# Side-chain swaps in a minibinder against a RidA family protein

The starting design is a 65-residue minibinder that lays two helices against a RidA family protein, mostly along an acid-rich target helix. All structures and outcomes described here are computed predictions, and none has been checked by experiment.

Target sequence: MIERQQTKQRMSRIVKHNGTIYLCGQVCADATKDITEQTQTMLDKVDELLIEAGSSRTSILSATIYVKSMAEHFAAMNAVWDAWIPEGHAPARACVEASMAREALLVEISVIAAEN

Starting design: RLSLEEKIRRLVEDFFEDADTRFEKLREKGGATDADVAAVERIQALRARTLVASIRRMIERHRSQ

Structure prediction before any mutation:
């Protein structure tokens, strides 16, 4: 059984199947801010969806992070990420450079997690 | 399913636990620079400013279900 939560026309924010949770891509709350703020508010929104889905940071299986510029954004993004991830529970992570849906977006994340 | 109160409690507990953890890691690092300290303080100040917005979004989502 596939469960979909917060379903919109183009996507669901949460999809669950066989104990695995797929979150839609998350971006910052305010794209006028710098990479540090964009990353932190992005991760705040991941926390909110993990709680809604019955999961947690310690249950994240996979994270793909997209940054607008590896040279400009990677170090500052990682400073926020490293502080956010529980010790010993880092997920399978990739970080790659990409163009996102809006010019002002500096970072986006795609998260797959296990149910608690 | 968690109740709205439990979801909000978890957001708030996570906020304070994160603060404690970040400062604990900074103290344990050894050789922390002024830049290291400033980075932690900036993140925590940002999280404090946005906690209300996170709670508001949680309430809004709950009411829409």
């Amino acid at each position: 059984m596939i469960e979909r939560q917060q379903t919109k026309q183009r996507m669901s924010r949460i999809v669950k199947h066989n104990g695995t949770i797929y979150l839609c891509g998350q971006v910052c709350a305010d794209a006028t801010k710098d990479i540090t703020e964009q990353t932190q508010t992005m991760l705040d929104k991941v926390d909110e969806l993990l709680i809604e889905a019955g999961s947690s940071r310690t249950s994240i299986l996979s994270a793909t992070i997209y940054v607008k510029s590896m040279a400009e954004h990677f170090a500052a993004m990682n400073a926020v990420w490293d502080a956010w991830i529980p010790e010993g529970h880092a997920p399978a992570r990739a970080c790659v450079e990409a163009s996102m849906a809006r010019e002002a977006l500096l970072v986006e994340i795609s998260v797959i997690a296990a149910e608690n | 399913r968690l109740s709205l109160e439990e979801k909000i409690r978890r957001l708030v507990e996570d906020f304070f636990e994160d603060a404690d953890t970040r400062f604990e890691k900074l103290r344990e690092k050894g050789g922390a620079t002024d830049a290291d300290v400033a980075a932690v303080e900036r993140i925590q100040a940002l999280r404090a400013r946005t906690l209300v917005a996170s709670i508001r979004r949680m309430i809004e989502r709950h009411r829409s279900q």

Binder helix 2 follows the target helix, with L46 against target E37 and Q40, T50 hydrogen-bonded to target D44, and S54, R57 and R61 gathered around target E48. Binder helix 1 rests K7, R10 and L11 on target I51. Each variant is made from, and compared with, the best design so far, called the incumbent. Target residues are always labelled as such, and all others belong to the binder.

(1) R1G removes the side chain at the binder's N-terminus, which forms a salt bridge with target E3. Following this swap, predicted binding is essentially unaltered, and the incumbent stays. Glycine makes no lasting contact, so the bridge probably contributes little, as is common for exposed ion pairs at chain ends.

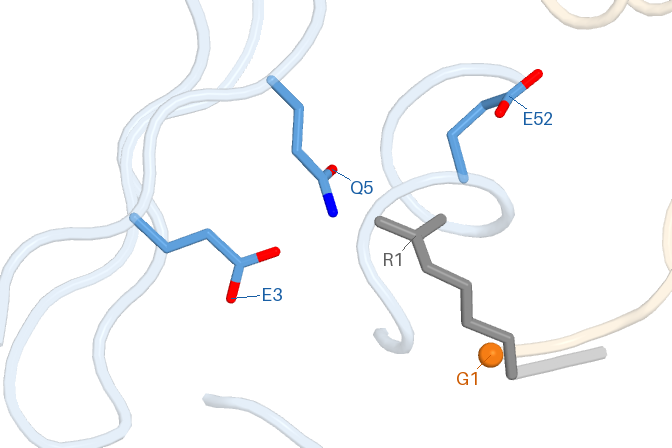
R1G is shown near target E3, Q5 and E52, with the old side chain in gray, the new residue in orange and target residues in blue. Throughout, dashed lines are the polar contacts of just the one model drawn; a bond that most other predictions lack is treated as absent in the text.

(2) R47Y replaces a helix 2 arginine that lies against target Q40, near the positive charge of target R57. Swap in tyrosine and the design ends up a far weaker binder in the prediction, so it is set aside. The variant cannot be placed reliably on the target, leaving no new contacts to interpret. One possibility is that a broad, rigid ring does not fit where a flexible arginine does.

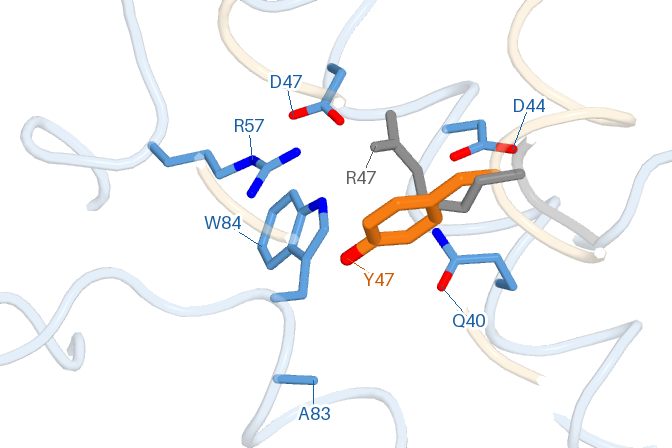
R47Y is overlaid on the earlier design's pose, beside target Q40, D44, D47 and R57.

(3) D14L changes a helix 1 aspartate that only grazes target I51. When modeled, this swap appears to enhance binding, and the variant becomes the incumbent. L14 settles against target D47 and R57. The likely benefit is twofold: a negative charge leaves an acidic neighborhood, and a nonpolar side chain covers the carbon portions of those target residues.

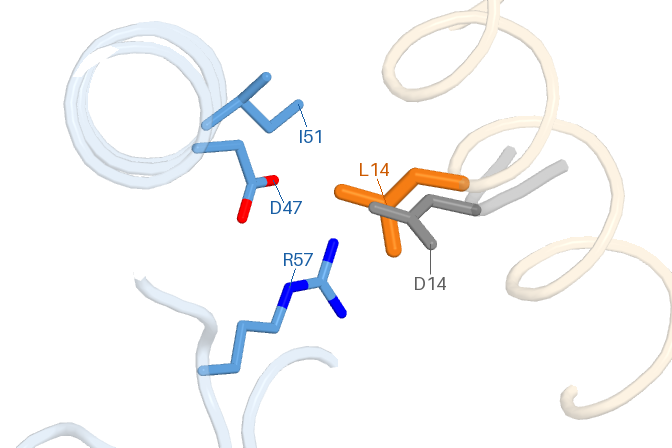
D14L is shown with target D47, I51 and R57.

(4) R1N puts a neutral amide in place of the arginine that pairs with target E3. After the swap, computed binding is about the same, and the incumbent is kept. Asparagine finds no stable partner, again suggesting that the terminal salt bridge is dispensable.

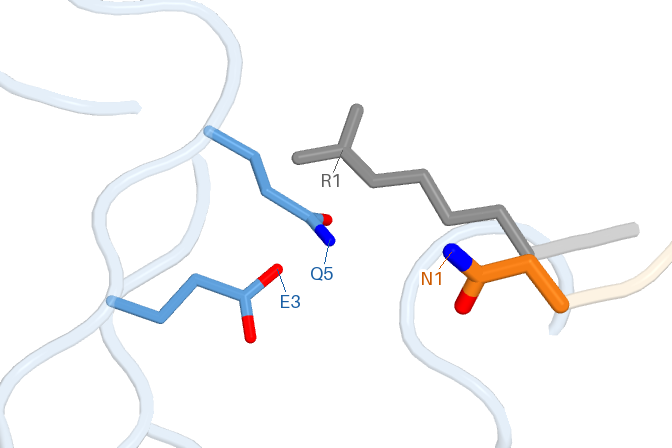
R1N is shown with target E3 and Q5.

(5) I43L/L46I exchanges two helix 2 residues for their isomers. I43 brushes target T36 and Q40, while L46 sits against target E37 and Q40. With both swaps in, the design ends up a stronger predicted binder and becomes the incumbent. L43 reaches target V80, and I46 keeps the partners that leucine had. Moving the side-chain branches may improve the fit, but neither swap can be credited separately.

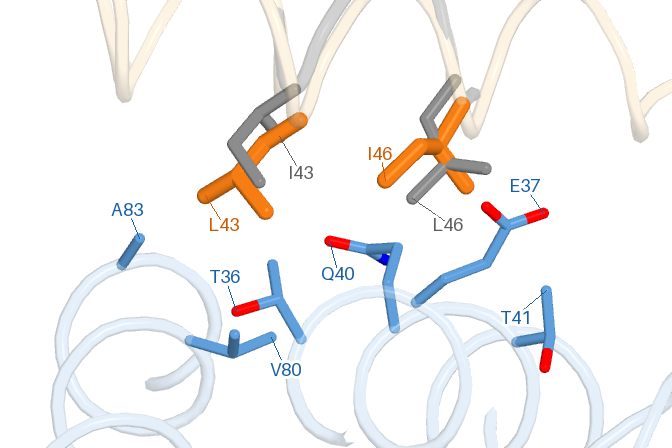
I43L/L46I is shown with target T36, E37, Q40 and V80.

(6) R1S/L43Q makes two positions polar and uncharged. R1 pairs with target E3 while lying near the similarly charged target K16, and L43 touches target V80. In the model, the pair appears to leave binding unaffected, and it is not carried forward. S1 has no regular partner, Q43 merely skims target Q40, and R42 loses its salt bridge to target D34. Gains elsewhere, including a bridge from K7 to target E52, may compensate, or the contact with target V80 may matter little.

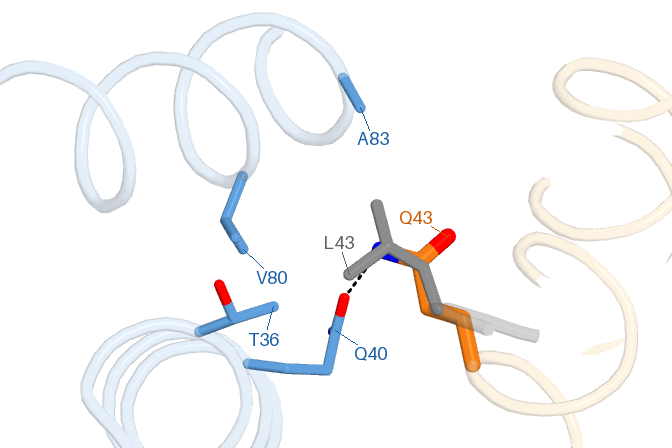
L43Q is shown with target T36, Q40, V80 and A83.

(7) D18A/M58F alters both helices. On helix 1, D18 forms a salt bridge with target R57 but sits near the acidic target D47; on helix 2, M58 lies across target E48, I51 and E52. Following these swaps, predicted binding is sharply reduced, and the incumbent stays. A18 loses touch with the target, whereas F58 meets the same residues as methionine. The missing bridge, a stiff ring replacing an adaptable chain, or both could be responsible.

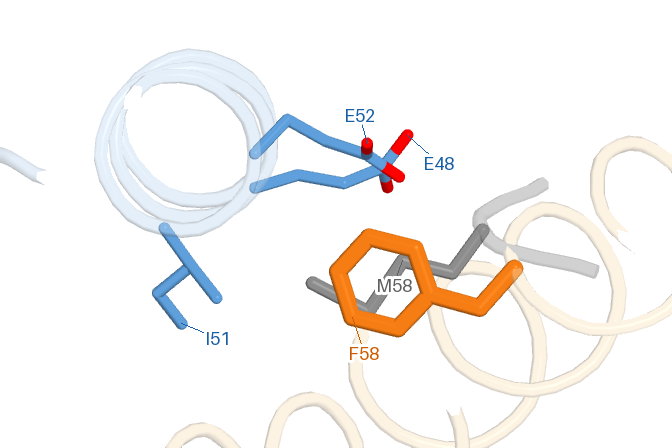
M58F is shown with target E48, I51 and E52.

(8) R47S shortens an arginine that now rests on target Q40 and pairs with target D44, still close to target R57. Swap in serine and the design is expected to bind much like the incumbent, which is retained. S47 hydrogen-bonds to target Q40 and D44. Those bonds, together with relief from charge repulsion, plausibly offset the lost salt bridge.

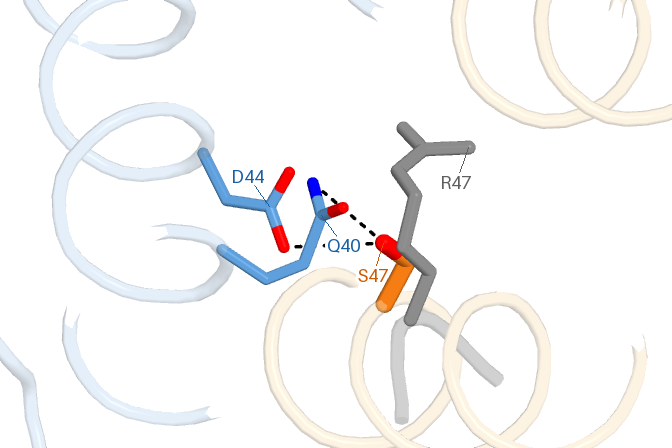
R47S is shown with target Q40 and D44.

(9) T50S/A53G trims a methyl group from each of two helix 2 residues. T50 hydrogen-bonds to target D44, and A53 has no consistent contact. The modeled swaps appear to make little difference to binding and are not adopted. S50 preserves the hydrogen bond and G53 stays clear of the target, suggesting that the hydroxyl at position 50 matters more than the methyl.

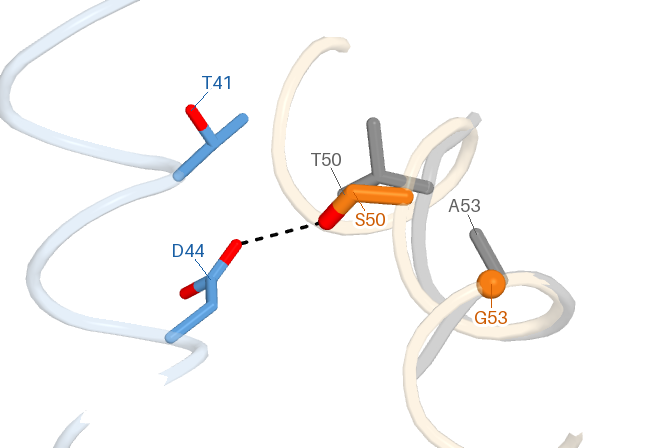
T50S/A53G is shown with target T41 and D44.

(10) R22P/K25Y changes the later part of helix 1. R22 hydrogen-bonds to target Q40 and leans on target A83, while K25 lightly touches target D82 and I85. After these swaps, computed binding is greatly reduced, and the variant is dropped. Neither new residue engages the target, and R47 loses its bridge to target D44. Proline lacks the backbone hydrogen that a helix uses for bonding, so distortion is a reasonable suspicion, although its effect is not separated from that of tyrosine.

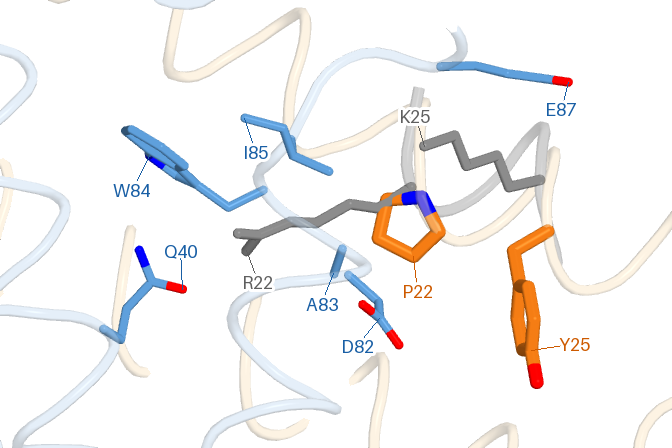
R22P/K25Y is shown with target Q40, D82, A83 and I85.

(11) L43I/Q44M restores the original isoleucine where leucine touches target V80, and replaces a neighboring helix 2 glutamine that has no persistent contact. With the pair swapped in, the design ends up a stronger predicted binder and takes over as the incumbent. I43 only brushes target T36 and Q40, and M44 stays off the target, so local contacts do not explain the gain. The effect may be indirect, since K7 gains a salt bridge to target E52, T50 closes against target D44, and R61 gains a hydrogen bond to target Q6.

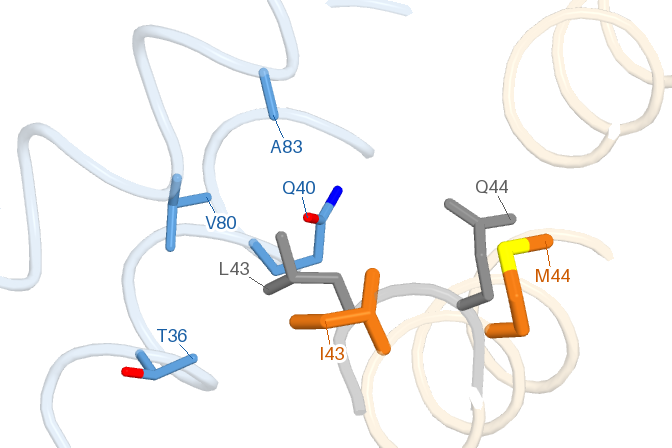
L43I/Q44M is shown with target T36, Q40, V80 and A83.

(12) R1Y/T50N replaces the terminal arginine, now near target K16, and the threonine that fits against target T41 and D44 and hydrogen-bonds to the latter. As modeled, the combination appears to impair binding severely, and the incumbent stands. Y1 has no settled contact and N50 keeps threonine's partners, so the contacts offer no clear explanation. The earlier tolerance at position 1 points toward a poor fit of the larger, less helix-friendly asparagine, but an effect of tyrosine cannot be excluded.

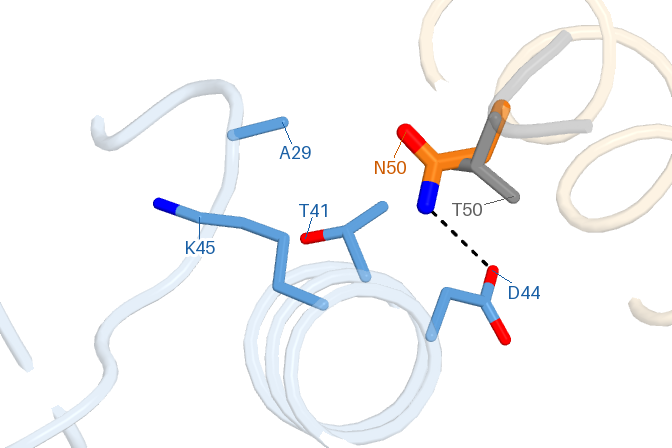
T50N is shown with target A29, T41, D44 and K45.

(13) R57K changes the binder's helix 2 arginine that lies along target E48 and forms a salt bridge with it. Following the swap, predicted binding is about unchanged, and the incumbent remains. K57 keeps the bridge with less surface contact, which suggests that positive charge matters more here than the shape of arginine.

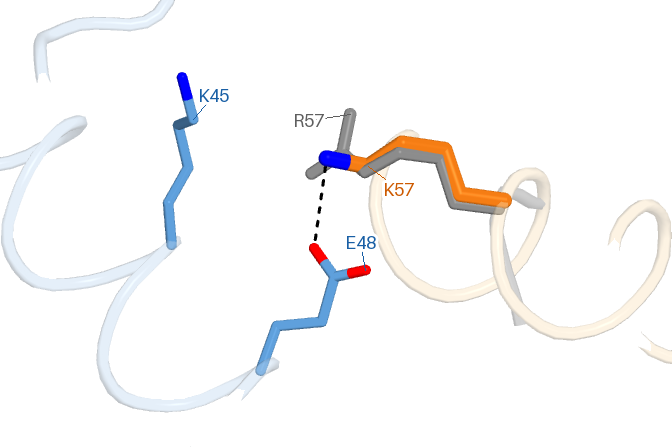
Binder R57K is shown with target K45 and E48.

(14) D20E/I46V lengthens a helix 1 acid that does not engage the target and shortens the isoleucine resting on target E37 and Q40. Swap in both and the design is predicted to bind about as well as the incumbent, which stays. E20 remains out of contact, and V46 keeps both partners, although R49 loses its bridge to target E37. A smaller branched, nonpolar side chain seems sufficient at position 46.

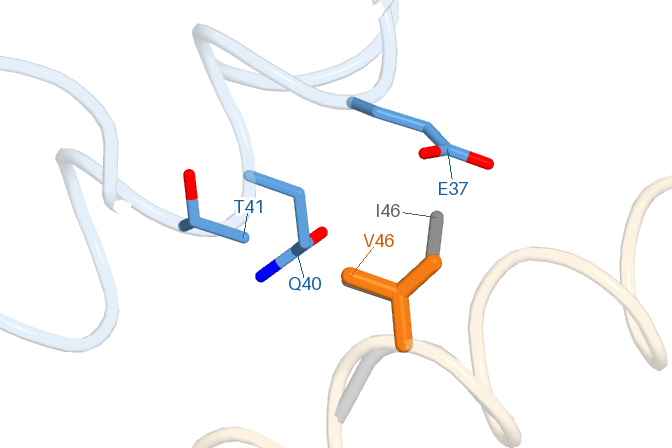
I46V is shown with target E37, Q40 and T41.

(15) R22D/R57E reverses two binder charges. R22 now only skims target Q40 and A83, while binder R57 pairs with target E48. In the model, the double reversal appears to weaken binding greatly, and it is discarded. D22 holds no contact, E57 faces the negative charge of target E48, and R47 loses its bridge to target D44. Repulsion from this acidic surface is the likely cause, though the share of each swap is unknown.

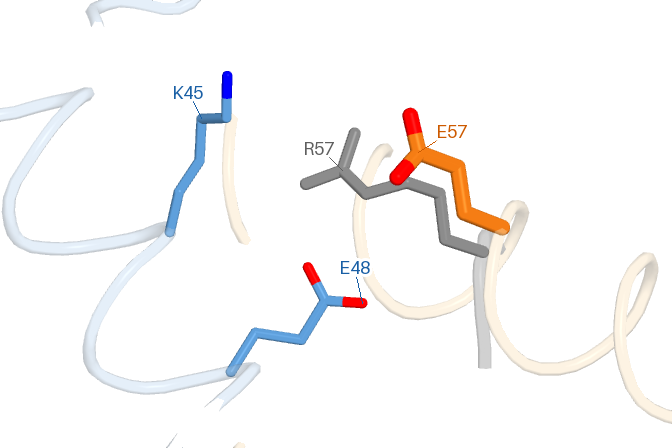
Binder R57E is shown with target K45 and E48.

(16) I46N puts a polar amide where isoleucine lies against target E37 and Q40. After this single swap, computed binding is much reduced, and isoleucine is retained. N46 hydrogen-bonds to target E37 but gives up the close nonpolar contact, and the salt bridges from R42 to target D34 and from R49 to target E37 disappear. An aliphatic residue here probably seats this end of the helix in a way that the hydrogen bond cannot.

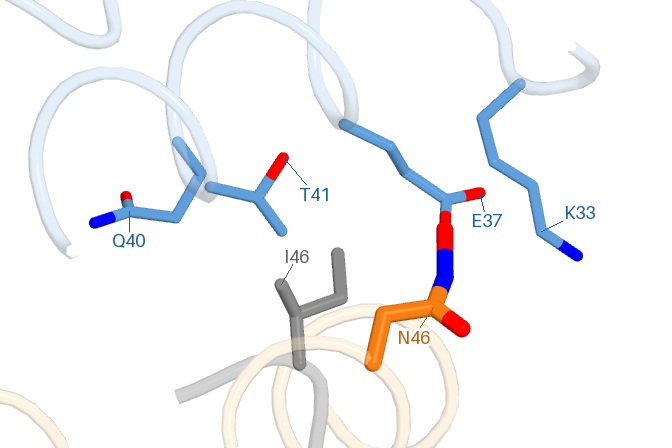
I46N is shown with target K33, E37, Q40 and T41.

(17) L14F enlarges the helix 1 leucine that rests on target D47. Swap in phenylalanine and the design ends up a weaker predicted binder, so leucine stays. F14 touches target I51 as well as target D47, so lost contact is not the explanation. The flat ring may suit the space less well than leucine does.

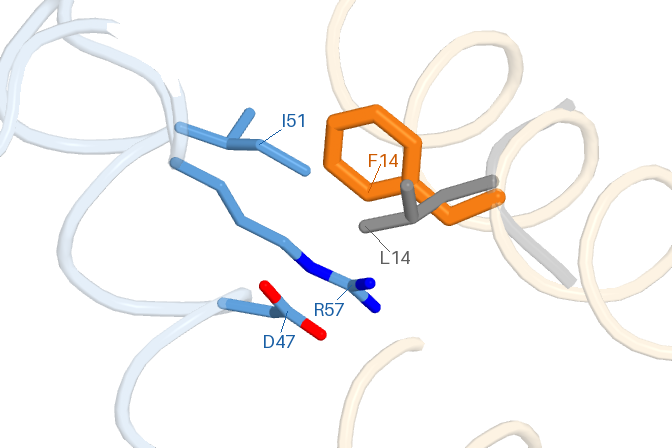
L14F is shown with target D47, I51 and R57.

(18) R61H replaces an arginine near the end of helix 2 that touches and hydrogen-bonds to target Q6, bridges to target E48 and E52, and lies near the positive target R13. The modeled swap appears to leave binding much as it was and is not kept. H61 retains both interactions with target Q6 but neither salt bridge. Shedding the repulsion from target R13 may balance that loss.

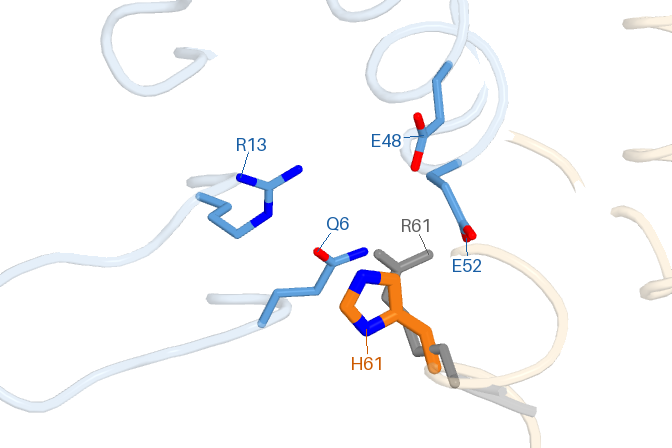
R61H is shown with target Q6, R13, E48 and E52.

(19) R47H/R61L replaces two helix 2 arginines. R47 lies against target Q40 and D44 and pairs with the latter, while R61 engages target Q6, E48 and E52. Following these swaps, predicted binding is reduced, and the incumbent holds. H47 touches and hydrogen-bonds to target D44, and L61 touches target Q6 without a hydrogen bond. Each arginine is replaceable alone in earlier variants, so the cost may come from losing their salt bridges together or from these particular replacements.

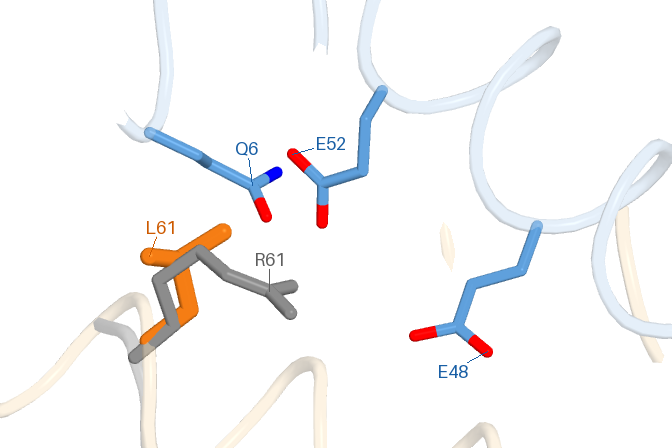
R61L is shown with target Q6, E48 and E52.

The best design overall is variant 11, which differs from the start by D14L/Q44M/L46I. It is predicted to bind far better than the starting design, and its interface is modeled with confidence.

Final design: RLSLEEKIRRLVELFFEDADTRFEKLREKGGATDADVAAVERIMAIRARTLVASIRRMIERHRSQ

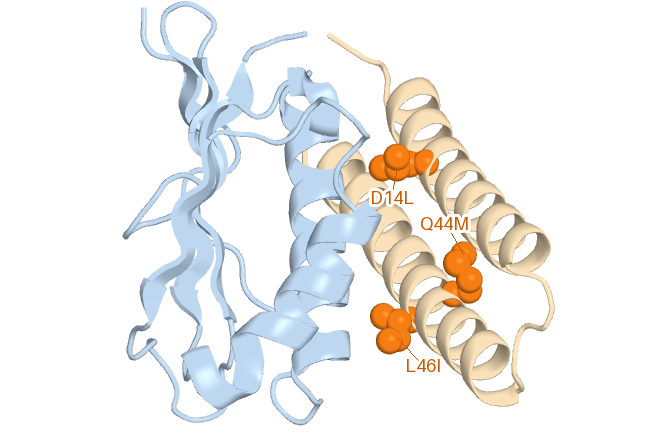
The final complex is shown with the target in pale blue, the binder in pale orange and the side chains that differ from the start as orange spheres.

Against this target, the predictions favor a binder that combines compact nonpolar side chains with positive charges facing the acidic helix. The clearest preferences, each supported by single swaps, are for leucine over aspartate or phenylalanine at position 14, beside target D47, and for isoleucine over asparagine at position 46, against target E37 and Q40, where valine also appears to serve. Paired swaps suggest a small hydroxyl side chain at position 50 for target D44. Arginine or lysine suits binder position 57, opposite target E48, while position 47 accepts arginine or serine and position 61 arginine or histidine.

The favored design also keeps K7, R10, L11 and M58 around target I51, D18 paired with target R57, and R42, R49 and S54 bonded to target acids, although none of these is varied alone. M44 arrives in a favorable pair with no direct contact, and position 1 seems to contribute little. The predictions disfavor aromatic rings at positions 14 and 47 and a polar amide at 46. With less certainty about the individual swaps, they also disfavor proline within helix 1, acids at binder positions 22 and 57, asparagine at 50, alanine at 18 combined with phenylalanine at 58, and histidine at 47 combined with leucine at 61.